Client: The target is lysozyme: MIDIEQLKADLRRDEGTRAKPYRDTVGKLTIGVGRNLDDVGLVPGEIELLLSNDTHTVVAALNQHCPWWVELPEPQGRALANMCFNLGVTRLLGFKKMLAALEARQFHTAADEALDSKWARQVKGRATRIAALYRTT

The starting nanobody is: QVKLEESGGGLVQAGGSLRLSCAASGSLSRLFYVGWFRQAPGKEREFVADIFSDDDSTYYADSVKGRFTIYRDNYKNTVYLQMNSLKPEDTAVYYCNALDKTSFRSYWGQGTQVTVSS

Structure prediction before any mutation:
Amino acid sequence: MIDIEQLKADLRRDEGTRAKPYRDTVGKLTIGVGRNLDDVGLVPGEIELLLSNDTHTVVAALNQHCPWWVELPEPQGRALANMCFNLGVTRLLGFKKMLAALEARQFHTAADEALDSKWARQVKGRATRIAALYRTT
Amino acid sequence: QVKLEESGGGLVQAGGSLRLSCAASGSLSRLFYVGWFRQAPGKEREFVADIFSDDDSTYYADSVKGRFTIYRDNYKNTVYLQMNSLKPEDTAVYYCNALDKTSFRSYWGQGTQVTVSS
């Protein structure tokens, strides 16, 4: 039986710990403690952990910058969180007319403002689905 | 239905400490997060901190980072906000807030007053 904590310590020393992707000595995209993204990638549990962390980040950002969002109906709150996930909070805050409309519960106006954007032209079907959530009765 | 009850507010000198408590009427595990907002007179309610049920991850407003710590006790169904190095600018009514995983409803406590004198 091996000492798992010592093995982890040895691996951190020998592989390094990298928060950002890099190319290893044979050109494979790598991250963390020697995780080969090209050949291994992420397993389902790791994908879920990343999604959970990123969802928490979105909710915390909306609580901070758009605190009125906690009172939105579920479809509209989910649409706003989806946009925030895609754009990041800084770019989301540039949607001033849309956000003002959401705060005023003018949901058809919010959908129109979301669609009237460079973002909507770039993401296409996603913007249509988000606008439909804003319009949900 | 979740009921939230805040306690621990009061008057404290600048530089002092207080610990707020938010007791939930049911299991914290049914909540997506529990957090704190605050509202000073004449101002909008602002985010302070939250903690997520599934992994204890925490998030803080920039104005309180390094001074406030949020944590939970699942046995007591209570979330705490440890407030250190308090400033007069921290004077507000502090509200506990939670999001229910199932109903997707947001719940609020009645608030607890924190007053920091200079």
């Amino acid at each position: 039986m091996i000492d798992i904590e010592q093995l982890k310590a040895d691996l951190r020393r020998d592989e390094g710990t990298r928060a950002k992707p890099y190319r290893d000595t044979v050109g494979k995209l790598t991250i963390g403690v020697g995780r080969n993204l090209d050949d291994v990638g992420l397993v389902p549990g790791e994908i879920e952990l990343l999604l959970s962390n990123d969802t928490h980040t979105v909710v915390a950002a909306l609580n901070q910058h758009c605190p009125w969002w906690v009172e939105l109906p579920e479809p509209q709150g989910r649409a706003l969180a989806n946009m925030c996930f895609n754009l990041g909070v800084t770019r989301l805050l540039g949607f001033k007319k849309m956000l003002a409309a959401l705060e005023a519960r003018q949901f058809h106006t919010a959908a129109d403002e979301a669609l009237d954007s460079k973002w909507a032209r770039q993401v296409k079907g996603r913007a249509t689905r988000i606008a439909a959530l804003y319009r949900t009765t | 239905q979740v009921k939230l009850e805040e306690s621990g507010g009061g008057l404290v000198q600048a530089g002092g400490s207080l610990r707020l408590s938010c007791a939930a009427s049911g299991s914290l595990s049914r909540l997506f997060y529990v957090g704190w907002f605050r509202q000073a007179p004449g101002k909008e309610r602002e985010f302070v901190a939250d903690i997520f049920s599934d992994d204890d991850s925490t998030y803080y407003a920039d104005s309180v980072k390094g001074r406030f710590t949020i944590y939970r006790d699942n046995y007591k169904n209570t979330v705490y906000l440890q407030m250190n190095s308090l400033k007069p600018e921290d004077t507000a009514v502090y509200y506990c807030n939670a999001l229910d995983k199932t109903s997707f409803r947001s719940y609020w406590g009645q608030g607890t007053q924190v007053t920091v004198s200079s």

Consultant: All structures and binding outcomes here come from computational prediction rather than measurement.

Client: Numbering each chain sequentially, the binder's D54 in CDR2 hydrogen-bonds to the target's S52 and H56. What does D54P do to complex formation?

Consultant: It is predicted to be strongly disfavoured, with no reliable pose. Proline cannot replace those hydrogen bonds and also restricts the backbone, either of which could unsettle the loop. The starting design remains the incumbent.

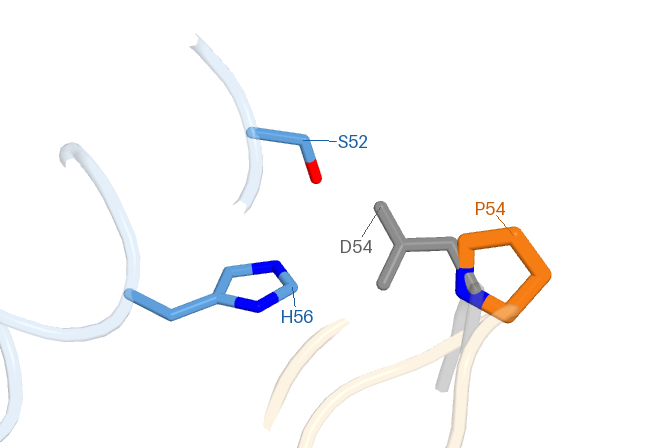
D54P overlaid on the earlier pose near target S52 and H56, with the old side chain gray, the new one orange and target residues blue. Throughout, dashed lines are the polar contacts of just the one model drawn; some don't hold up in repeat predictions, and the text doesn't count them.

Client: In CDR2, the binder's F52 rests against target H56 and V59. Its Y59 touches target H56, T57 and A60, hydrogen-bonding to T57. What happens to affinity with F52Y and Y59V?

Consultant: Predicted affinity falls, and the placement becomes uncertain. Valine may be too short to cover that stretch of helix, or the added hydroxyl at 52 may fit poorly. The incumbent stays.

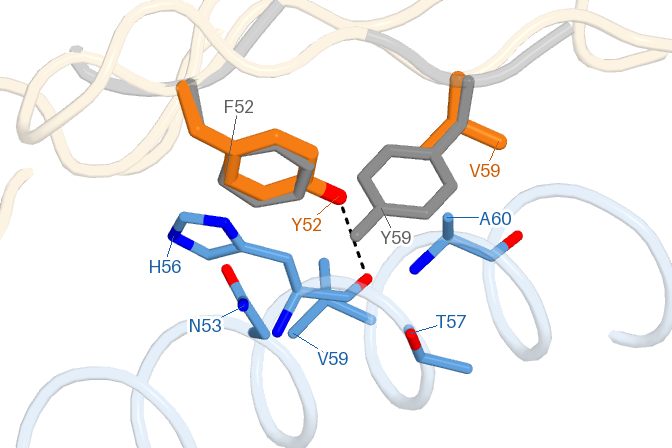
F52Y and Y59V with target N53, H56, T57, V59 and A60.

Client: The binder's Y33 in CDR1 lies on target V59, while its S53 in CDR2 makes no lasting contact. How do Y33F and S53T affect binding strength?

Consultant: Computed binding strength increases greatly, making this the incumbent. F33 still meets V59, and T53 still has no consistent partner. Removing a hydroxyl may suit the nonpolar valine, or threonine may steady CDR2, but the contacts don't show which mutation matters.

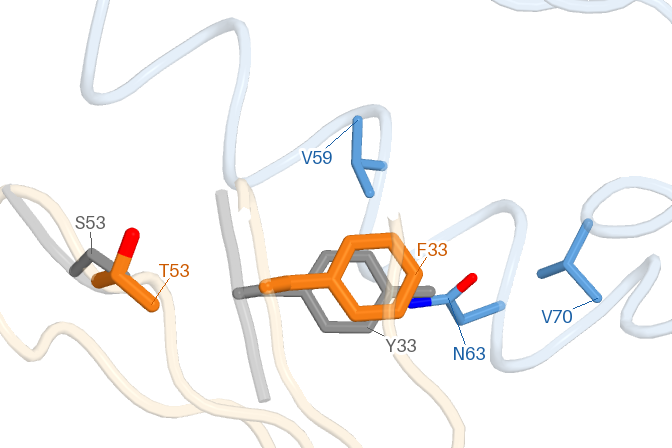
Y33F and S53T with target V59, N63 and V70.

Client: Would you expect F52L, replacing the ring against target H56 and V59, to loosen the binder's hold?

Consultant: Yes, the modelled hold loosens sharply, and no dependable pose emerges. Leucine is also hydrophobic, so the site probably needs phenylalanine's size and flat face. We keep F52.

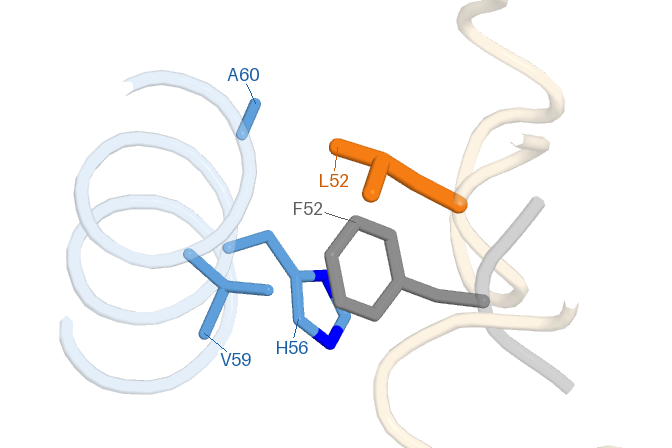
F52L with target H56, V59 and A60.

Client: The binder's F32 in CDR1 also touches target H56 and V59, and its Y59 lies along H56, T57 and A60. Does binding go down after F32W and Y59I?

Consultant: Yes, predicted binding drops a long way, leaving the docking unresolved. Tryptophan could be too bulky, and branched isoleucine could be a poor substitute for a ring. Either might be responsible, and neither is kept.

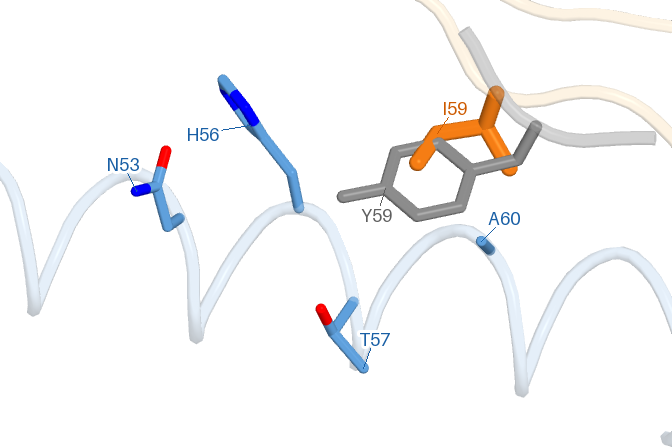
Y59I with target N53, H56, T57 and A60.

Client: In CDR3, the binder's N97 grazes target V70 and its F104 leans on target E74. Do N97R and F104Y make a better binder?

Consultant: No, a much worse one in the prediction, without a trustworthy pose. Arginine might seem suited to the target's nearby glutamates, but its long, charged side chain may not fit beside V70. The new hydroxyl at 104 could also contribute. The incumbent stands.

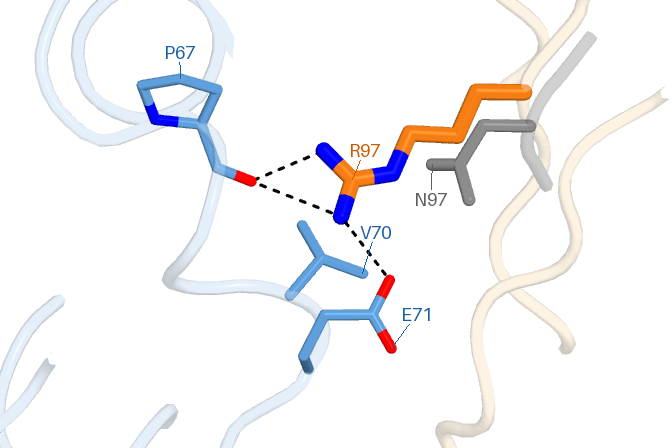
N97R with target P67, V70 and E71.

Client: What is the outlook for the complex with F33I and Y59K? The binder's F33 covers target V59, and its Y59 covers H56, T57 and A60.

Consultant: Complex formation is predicted to be heavily disfavoured, and the mutant finds no clear position. Two rings go at once, and lysine brings charge to an uncharged stretch around T57 and A60. Lost packing is plausible at either site. Both mutations are dropped.

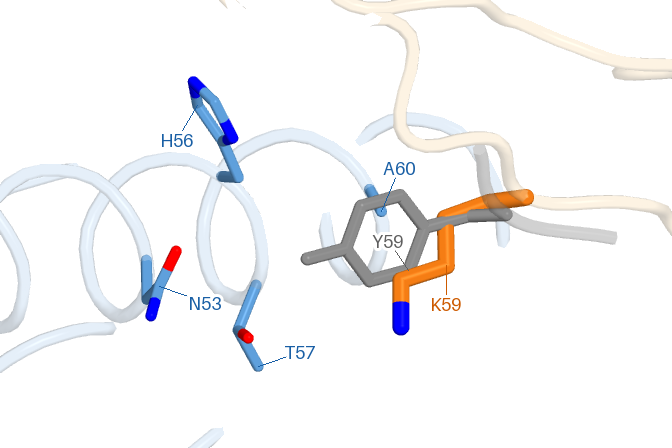
Y59K with target N53, H56, T57 and A60.

Client: Take those same rings, on target V59 and on H56, T57 and A60. Where does affinity go with F33L and Y59Q?

Consultant: Expected affinity falls steeply, with the pose again in doubt. Leucine keeps the hydrophobicity and glutamine can hydrogen-bond, but neither offers a broad, rigid face, which may be what this helix needs. The incumbent is unchanged.

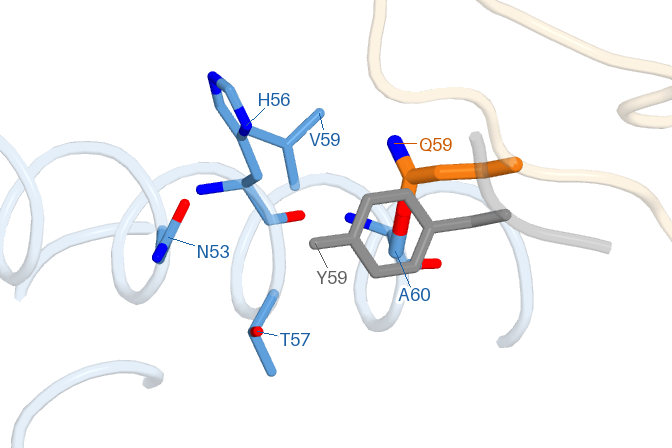
Y59Q with target N53, H56, T57, V59 and A60.

Client: What is the impact on binding strength of pairing F33L with F104Y, changing the rings against target V59 and E74 respectively?

Consultant: Modelled binding strength decreases greatly, and no convincing complex forms, so neither is adopted. The tyrosine at 59 is intact here, so its loss cannot be the cause. Both mutations have appeared in other poor mutants, but neither alone, so the blame remains open.

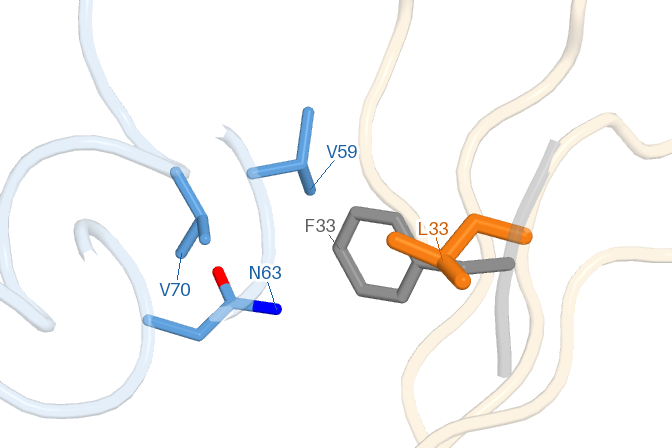
F33L with target V59, N63 and V70.

Client: The binder's D50 in CDR2 hydrogen-bonds to target N63, and its Y59 sits on H56, T57 and A60. Would D50S with Y59F loosen the hold?

Consultant: No, the predicted hold tightens, and this becomes the incumbent. S50 only brushes N63, while F59 keeps all three neighbours. So the design can do without both the aspartate's hydrogen bond and the tyrosine's hydroxyl. Burying fewer polar and charged groups may help, though neither mutation can be credited separately.

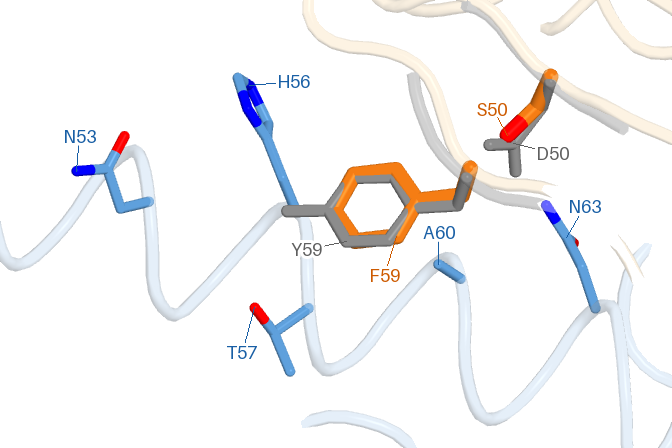
D50S and Y59F with target N53, H56, T57, A60 and N63.

Client: Does binding weaken after F32Y, at the binder's ring beside target H56 and V59?

Consultant: No, it is predicted to strengthen instead, so Y32 joins the incumbent. It touches the same two residues, and this time the gain belongs to one mutation. Perhaps the hydroxyl can stay in water while the ring packs, but the contacts offer no direct explanation.

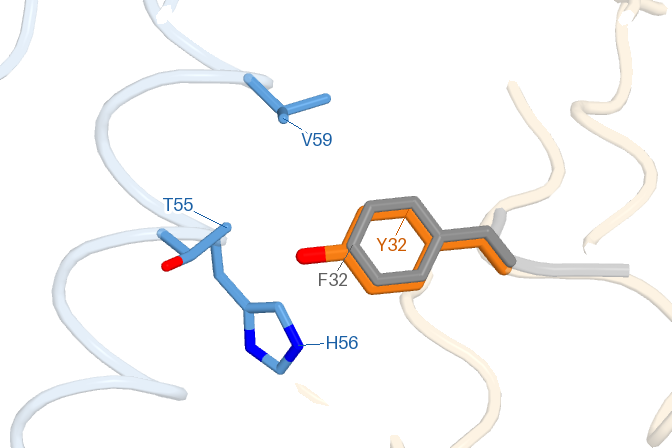
F32Y with target T55, H56 and V59.

Client: The binder's F52 meets target H56 and V59, and its F59 meets H56, T57 and A60. Do F52S and F59Y improve it?

Consultant: No, it is predicted to be far worse, with no settled pose. Tyrosine at 59 was compatible with earlier complexes, so suspicion falls mainly on serine, which would leave a gap where the ring sat. The incumbent holds.

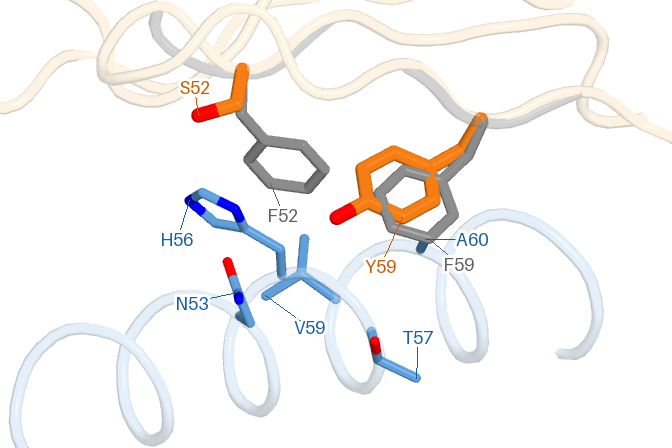
F52S and F59Y overlaid on the earlier pose, with target N53, H56, T57, V59 and A60.

Client: How does complex formation respond to F52P alone, at that contact with target H56 and V59?

Consultant: It is predicted to be strongly disfavoured, and the binder's position is undetermined. Proline's small ring probably cannot span the same surface, and it may distort CDR2 as well. F52 stays.

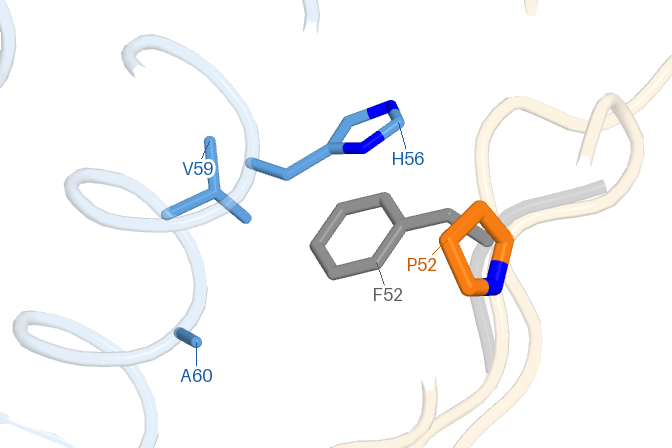
F52P overlaid on the earlier pose, with target H56, V59 and A60.

Client: What happens to affinity with F52H and N97L? The binder's F52 presses on target H56 and V59, while its N97 hardly reaches V70.

Consultant: Computed affinity falls sharply, without a credible pose. Histidine is aromatic but smaller and more polar, so it may cover V59 poorly. Leucine at 97 might also disturb CDR3, and the effects cannot be separated. Neither is carried forward.

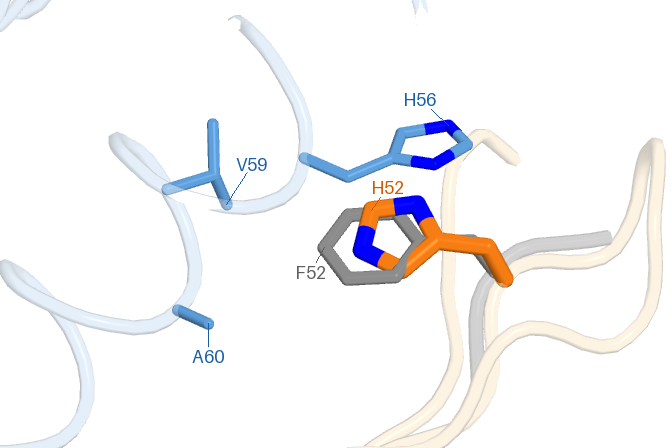
F52H with target H56, V59 and A60.

Client: The binder's L28 in CDR1 has no regular target contact, and its Y32 lies against target H56 and V59. How do L28I and Y32F change binding strength?

Consultant: Predicted binding strength decreases greatly, so the incumbent remains. I28 makes no lasting contact and F32 keeps both neighbours, but the binder's S106 in CDR3 loses its hydrogen bond to the backbone of target V70. Undoing F32Y probably explains some of the loss, and isoleucine may reshape CDR1. Why the distant bond goes is unclear.

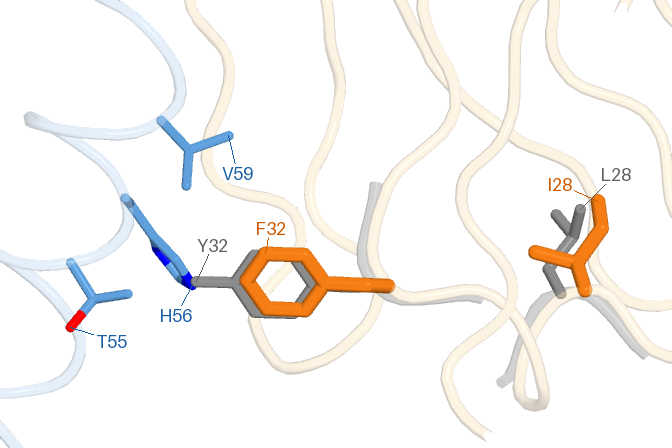
L28I and Y32F with target T55, H56 and V59.

Client: Which design is best overall?

Consultant: The incumbent, carrying F32Y, Y33F, D50S, S53T and Y59F. It is predicted to bind far better than the start, with a confidently modelled interface.

Its sequence is: QVKLEESGGGLVQAGGSLRLSCAASGSLSRLYFVGWFRQAPGKEREFVASIFTDDDSTFYADSVKGRFTIYRDNYKNTVYLQMNSLKPEDTAVYYCNALDKTSFRSYWGQGTQVTVSS

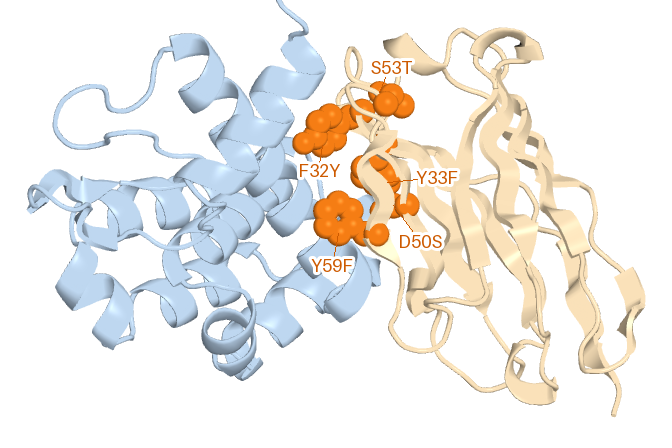
The final complex, with the target pale blue, the binder pale orange and side chains that differ from the start as orange spheres.

Client: What does this target want from a binder?

Consultant: The predictions favour aromatic rings around the target helix bearing H56, T57, V59 and A60. The binder's Y32 and F52 share H56 and V59, its F33 covers V59, and its F59 spans H56, T57 and A60. Tyrosine is preferred to phenylalanine at 32, and every mutant replacing F52 fares worse. Phenylalanine at 33 and 59, serine at 50 and threonine at 53 are supported only through paired mutations.

Short polar side chains supply the hydrogen bonds: binder D54 to target S52 and H56, binder S57 to H56, and binder S106 to the V70 backbone. Framework rings extend the interface, with F37 on target N63 and P67, F47 on N63 and Q64, and W108 on V70, while CDR3's F104 rests on E74. The binder's E44 sits near the like-charged target E103, a possible but untested weakness.

The predictions argue against proline at binder positions 52 or 54, and against leucine at 52. More tentatively, since these came in pairs, they discourage non-aromatic residues at 33 and 59, tryptophan at 32, isoleucine at 28, arginine or leucine at 97, and tyrosine at 104.